A leucine near the C-terminal end of the target lies where both helices of the starting binder converge, offering them a shared hydrophobic surface. The target is a Crinkler effector protein N-terminal domain-containing protein from Rhizophagus, and its partner is a 68-residue minibinder. All structures and effects described here are computational predictions, not measurements.

Target sequence: MRSVNINCLVLGMPFRNIISIKIKENETIGELKRRIKAEKDYFETAGASDLRLWRTNTRIGSSNAIPSFDLSDSNEILSYFQIKDIWKEDPPKSNLHIVVKIEERNVGELKRQVSHEKLGQN

Starting binder sequence: MSLAARTLEAHEKSEQYLNRFLEARRAIAAAGREATPEDEDLDAYYFGRHEQYFQLQISLLKEWKRQQ

Here is the predicted structure of the unmutated complex.
């Protein structure tokens, strides 16, 4: 079974923050999300399903450089695809492969609390 | 300002600056031109502000979750 190394980066972070994940070709993008979430404490408040992933193939630059991304819907990768469905061949090891965005689930609760606090002040 | 309000503000500002950064880059691409030094300065400003609020949001979310 082929294992693939996937270089992932949270949108807005410099290349030095790349997370490299080794994953088997028959595993799903949902499993990739779980492994990404496990790698950094800034994912601590998010669930794996809160991660949105976009495919890219951009050469990794200097450690402090911040890559540009195309976040079109056509590049977004959904949880039920398998790794081999996305990367039929190993992607170049020196490239960034996945851009990650956190869709923070707590925002709804934060908005509700803030709205309640404003009403209580009146 | 409450912790919830501070957290939400940091989240919203992080998103706002990221969107400004992305829109600026899309505008250059749509025009078919190369980035100027002014474009690069603006990009660095928006991206720097985004990163600042992103890190703040993460810190505040951790504290907010602890208090729930």
């Amino acid at each position: 079974m082929r294992s693939v190394n996937i270089n992932c980066l949270v949108l807005g972070m410099p290349f030095r923050n790349i997370i490299s994940i080794k994953i088997k070709e028959n595993e799903t993008i949902g499993e990739l999300k779980r492994r990404i979430k496990a790698e950094k404490d800034y994912f601590e408040t998010a669930g794996a399903s809160d991660l949105r992933l976009w495919r890219t193939n951009t050469r990794i630059g200097s450690s402090n450089a911040i890559p540009s991304f195309d976040l079109s819907d056509s590049n977004e990768i959904l949880s039920y695809f398998q790794i081999k469905d996305i990367w039929k061949e190993d992607p170049p090891k020196s490239n960034l492969h996945i851009v990650v965005k956190i869709e923070e689930r707590n925002v709804g609760e934060l908005k509700r609390q803030v709205s309640h606090e404003k009403l209580g002040q009146n | 300002m409450s912790l919830a309000a501070r957290t939400l503000e940091a989240h919203e500002k992080s998103e706002q600056y990221l969107n400004r950064f992305l829109e600026a880059r899309r505008a250059i691409a749509a025009a078919g031109r190369e980035a100027t030094p002014e474009d690069e300065d603006l990009d660095a400003y928006y991206f720097g502000r985004h990163e600042q609020y992103f890190q703040l949001q993460i810190s505040l979310l951790k504290e907010w979750k602890r208090q729930q």

Each round mutates the best binder so far, the incumbent. The first changes glutamate 51, which grazes target Arg16, to aspartate. Predicted binding is on par with the starting design, which stays. Asp51 has no stable partner, suggesting that the marginal contact matters little.

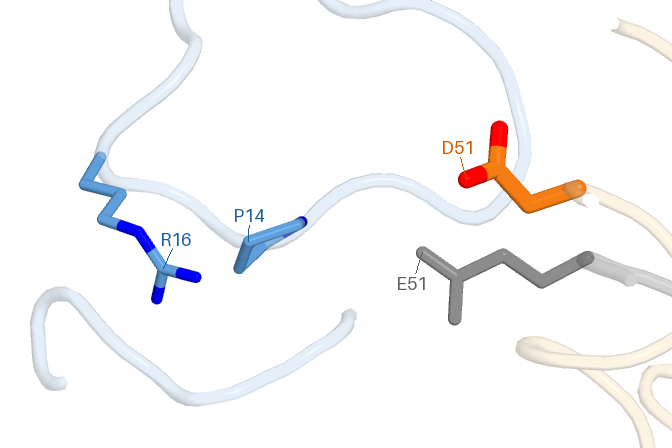
Glutamate 51 (gray) to aspartate (orange), with target Pro14 and Arg16 in blue. Throughout, dashed lines are the polar contacts of just the one model drawn; the description keeps to bonds found in a majority of the models.

Alanine 4, resting against target Gln113, next becomes leucine. This appears to compromise predicted binding severely. No reliable pose emerges, so crowding against the target helix is only a plausible explanation.

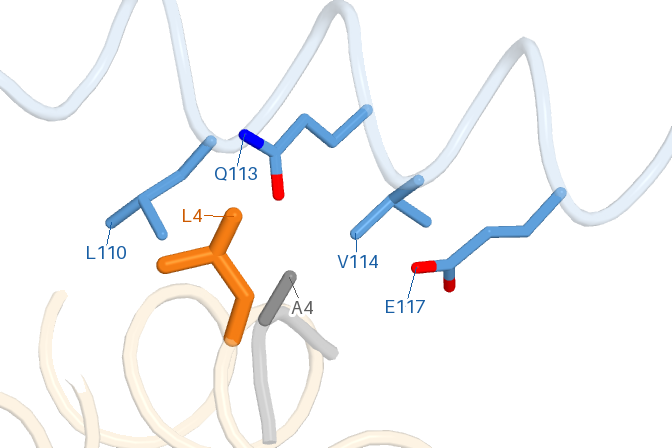
Alanine 4 to leucine, overlaid on the earlier pose beside target Leu110, Gln113, Val114 and Glu117.

Glutamine 55, which has no lasting target contact, changes to valine. The modelled binder holds the target about as firmly, and the incumbent stays. Valine also finds no partner, which probably explains the indifference.

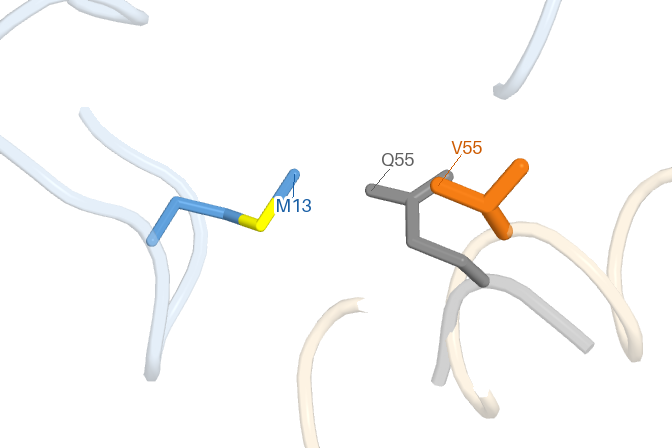
Glutamine 55 to valine, near target Met13.

If we mutate glutamate 51 to tryptophan, replacing the side chain that brushes target Arg16, we see tighter predicted binding, and the variant becomes the incumbent. Trp51 lies against target Met13 and Tyr42, where its broad ring plausibly covers nonpolar surface that neither acidic residue engages.

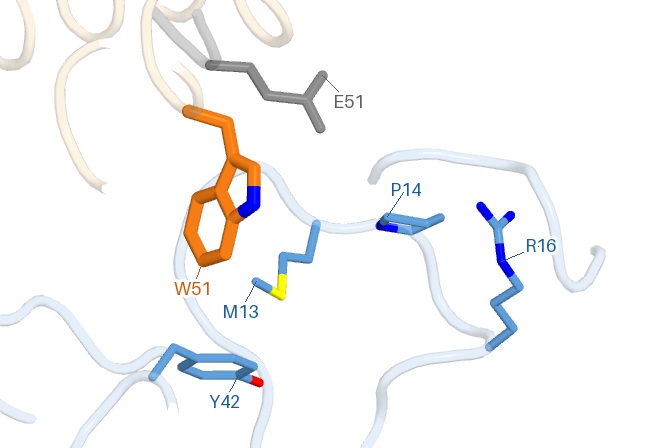
Glutamate 51 to tryptophan, with target Met13, Pro14, Arg16 and Tyr42.

The next round pairs alanine 4 to methionine with arginine 25 to valine. Ala4 now skims target Leu110, Gln113, Val114 and Glu117, while Arg25 leans on target Ile66 and hydrogen-bonds to its backbone and to Ser68. Predicted binding is far looser, without a dependable pose. Crowding at position 4, lost hydrogen bonds or both could be responsible.

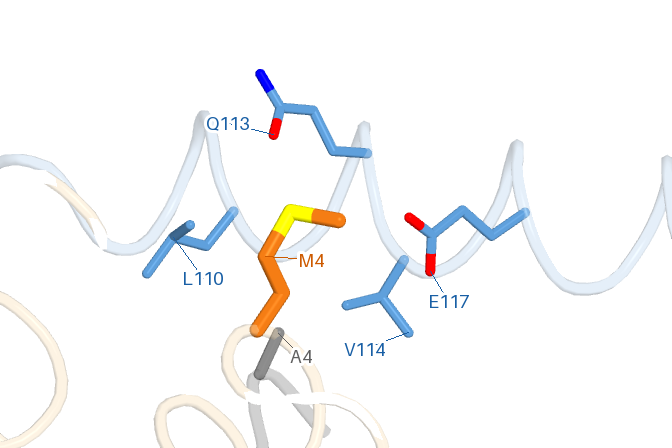
Alanine 4 to methionine, with target Leu110, Gln113, Val114 and Glu117.

Glycine 48 to serine alters a position in the binder's second helix without steady target contact. The mutation appears neutral in the prediction and is not retained. Serine likewise stays clear of the target.

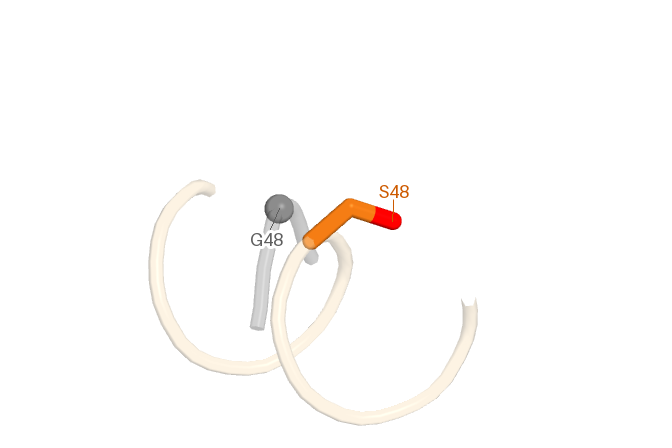
Glycine 48 to serine, with no target residue near enough to draw.

Histidine 11, lying against target Val107, becomes arginine. With this mutation, the modelled binder holds less firmly. Arg11 keeps that contact and hydrogen-bonds to the backbone of target Glu104, but the salt bridge from binder Glu15 to target Lys101 disappears, a loss that may outweigh the gain.

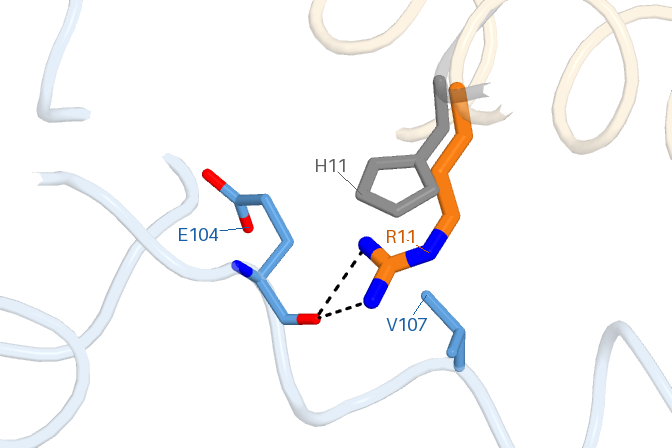
Histidine 11 to arginine, with target Glu104 and Val107.

If we change tryptophan 51 to leucine, removing the ring that spans target Met13 and Tyr42, we see looser predicted binding. Leu51 reaches only Tyr42, suggesting that hydrophobicity is insufficient without contact to the loop carrying Met13.

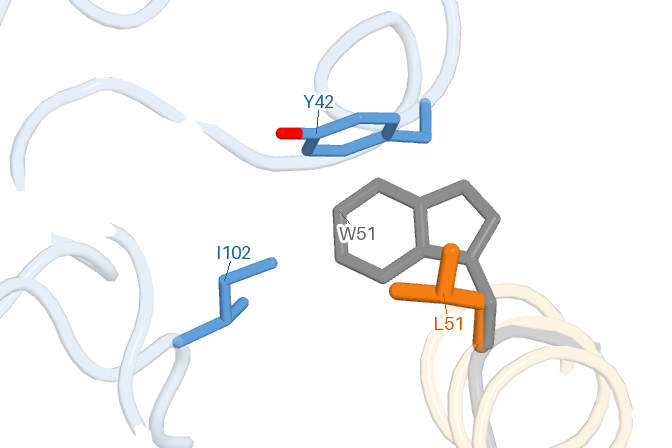
Tryptophan 51 to leucine, with the old binder overlaid on the new pose beside target Tyr42 and Ile102.

Histidine 11 to phenylalanine again replaces the partner of target Val107. The binder is predicted to be looser than the incumbent. Phe11 touches target Glu104 and Val107, but binder Trp64 and Gln68 lose contacts with target Gln113, perhaps reflecting a shift in how the helices sit.

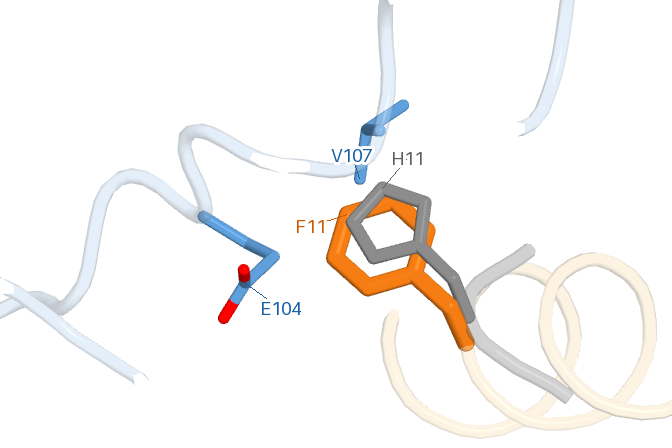
Histidine 11 to phenylalanine, with target Glu104 and Val107.

Lysine 65, hydrogen-bonded to the backbone of target Thr45, changes to histidine. This appears to compromise modelled binding, leaving the Trp51 design as incumbent. His65 bonds to target Asn106 instead, and the same Gln113 contacts vanish. The new partnership may pull the binder's C-terminal end out of position.

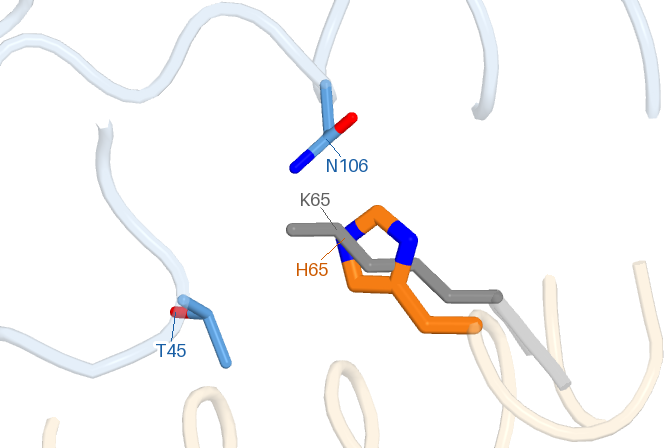
Lysine 65 to histidine, with target Thr45 and Asn106.

Phenylalanine 47 to methionine and tryptophan 51 to glutamine arrive together. Phe47 covers target Gly12 and Met13, and Trp51 covers Met13 and Tyr42. With both mutations, the modelled binder holds more firmly and becomes the incumbent. Met47 meets target Gly12 and Ile66, Gln51 hydrogen-bonds to the Gly12 backbone, and binder Phe54 and Ile58 regain target Met13 and Tyr42, respectively. Flexible side chains may let the helix settle better against the loop, although neither mutation can be credited alone.

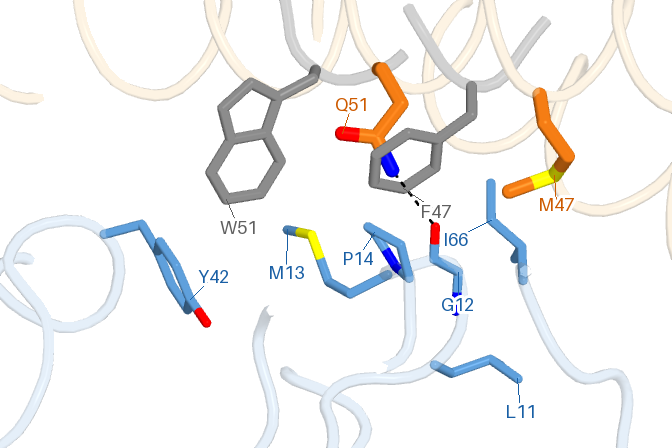
Phenylalanine 47 to methionine and tryptophan 51 to glutamine, with target Gly12, Met13, Tyr42 and Ile66.

Serine 2 to alanine accompanies histidine 11 to tyrosine; Ser2 hydrogen-bonds to target Glu117, and His11 touches target Val107. If we introduce both, predicted binding holds steady, and neither is kept. Ala2 loses its partner, while Tyr11 contacts target Glu104 and Val107. The effects may be small or may cancel.

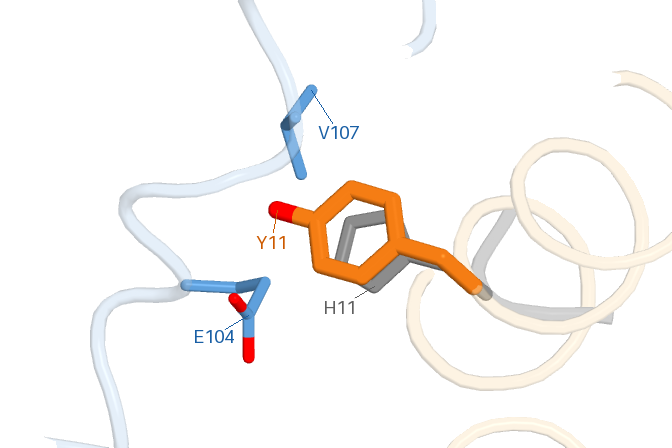
Histidine 11 to tyrosine, with target Glu104 and Val107.

Another round combines serine 2 to arginine with leucine 8 to isoleucine. Ser2 bonds to target Glu117, and Leu8 nestles among target Leu110, Lys111 and Val114. Computed binding is far looser. Arg2 has no stable partner, Ile8 retains leucine's neighbours, and the distant binder residues Trp64 and Gln68 lose contacts with target Gln113. Isoleucine's branching near the backbone might disturb the fit, but the contacts do not establish which mutation is responsible.

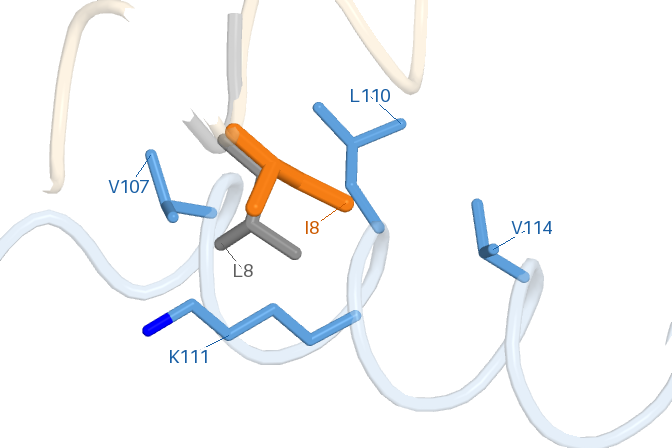
Leucine 8 to isoleucine, with target Val107, Leu110, Lys111 and Val114.

Tryptophan 64 to methionine replaces a ring that lies across target Asn106, Glu109, Leu110 and Gln113 and hydrogen-bonds to the last. This appears to weaken predicted binding greatly. Met64 retains only Leu110, probably because a slender thioether offers neither the indole's breadth nor its hydrogen-bond donor.

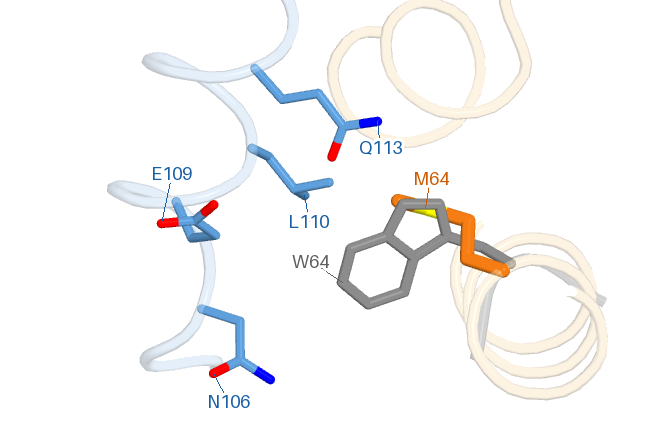
Tryptophan 64 to methionine, with target Asn106, Glu109, Leu110 and Gln113.

Phenylalanine 21, now against target Ser68, becomes tryptophan. With this mutation, the modelled binder holds more firmly and takes over as incumbent. Trp21 contacts target Leu11, Gly12 and Phe69, while binder Leu22 gains target Leu71 and binder Met47 leaves Gly12 and Ile66. The larger ring likely helps by bridging two target loops.

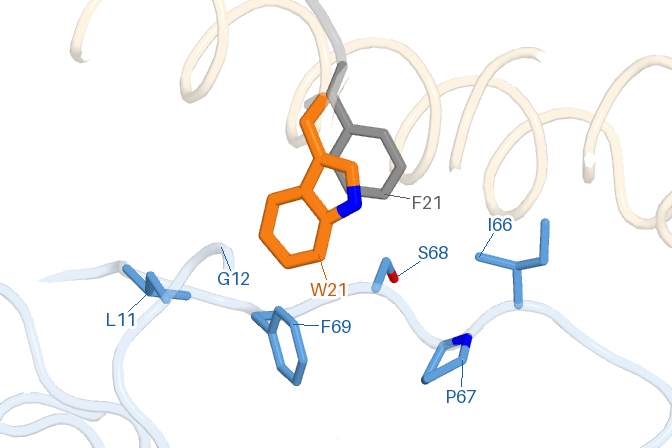
Phenylalanine 21 to tryptophan, with target Leu11, Gly12, Ser68 and Phe69.

Glutamine 51, which bonds to the target's Gly12 backbone and touches its Met13, changes to isoleucine. If we make this mutation, we see steady predicted binding, and glutamine stays. Ile51 keeps Met13, which binder Met47 now also touches, so added nonpolar packing may offset the missing hydrogen bond.

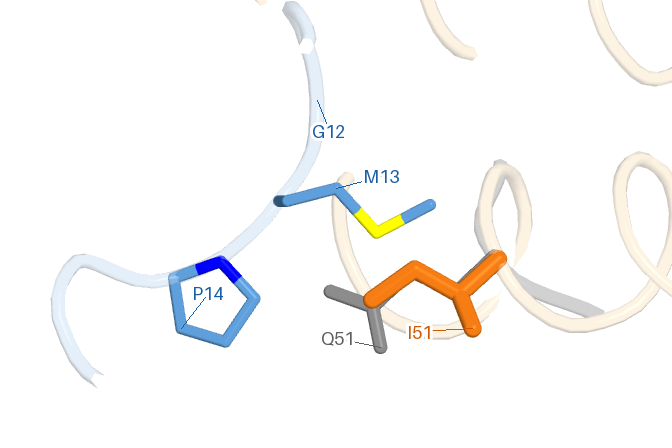
Glutamine 51 to isoleucine, with target Gly12, Met13 and Pro14.

Histidine 11 to aspartate comes with tryptophan 64 to threonine. His11 touches target Val107, and Trp64 spans the target helix from Asn106 to Gln113. Predicted binding is far looser, and no trustworthy pose remains. Losing the indole could suffice, given the methionine result, but the aspartate's share is unknown.

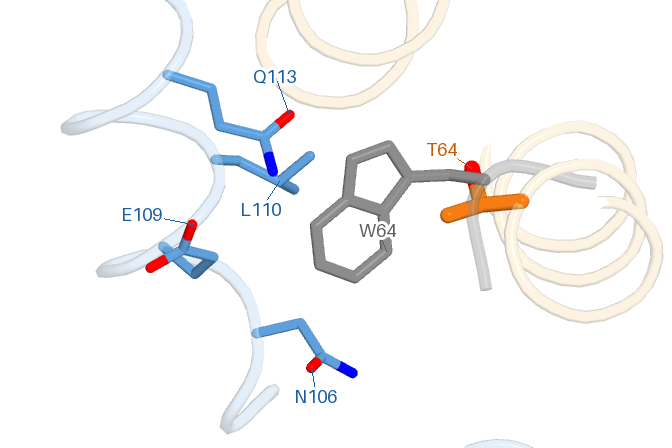
Tryptophan 64 to threonine, overlaid on the earlier pose beside target Asn106, Glu109, Leu110 and Gln113.

The best design overall carries phenylalanine 21 to tryptophan, phenylalanine 47 to methionine and glutamate 51 to glutamine. It is predicted to bind far better than the starting design, with a confidently modelled interface.

Final binder sequence: MSLAARTLEAHEKSEQYLNRWLEARRAIAAAGREATPEDEDLDAYYMGRHQQYFQLQISLLKEWKRQQ

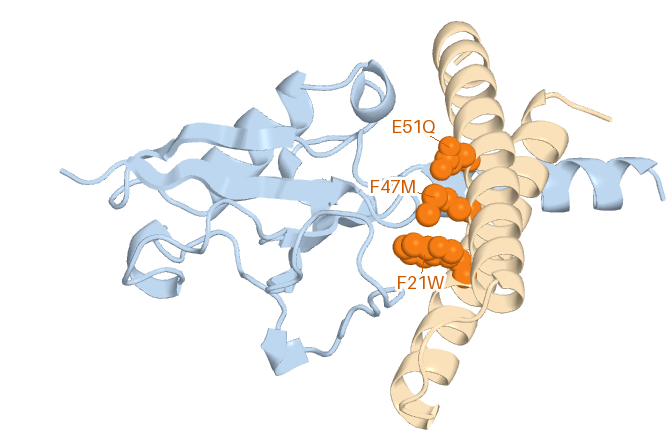
The final complex, with the target pale blue, the binder pale orange and side chains that differ from the start as orange spheres.

The predictions favor a binder that engages both the target's C-terminal helix and its loops. Along the helix, they favor a broad, hydrogen-bonding tryptophan at binder position 64 and a small alanine at 4, with Leu8 retained beside target Leu110 and Val114. Histidine suits position 11, where tyrosine is tolerated alongside Ala2, and lysine is preferred to histidine at 65.

At the loops, the predictions favor tryptophan at binder position 21 and flexible Met47 paired with Gln51 or Ile51, either of which reaches target Met13. The substitutions tried at positions 48 and 55, which make no steady contact, offer no predicted gain. The changes to avoid are added bulk at position 4, a smaller residue at 64, arginine or phenylalanine at 11, leucine at 51 alongside Phe47, and the pairing of Arg2 with Ile8.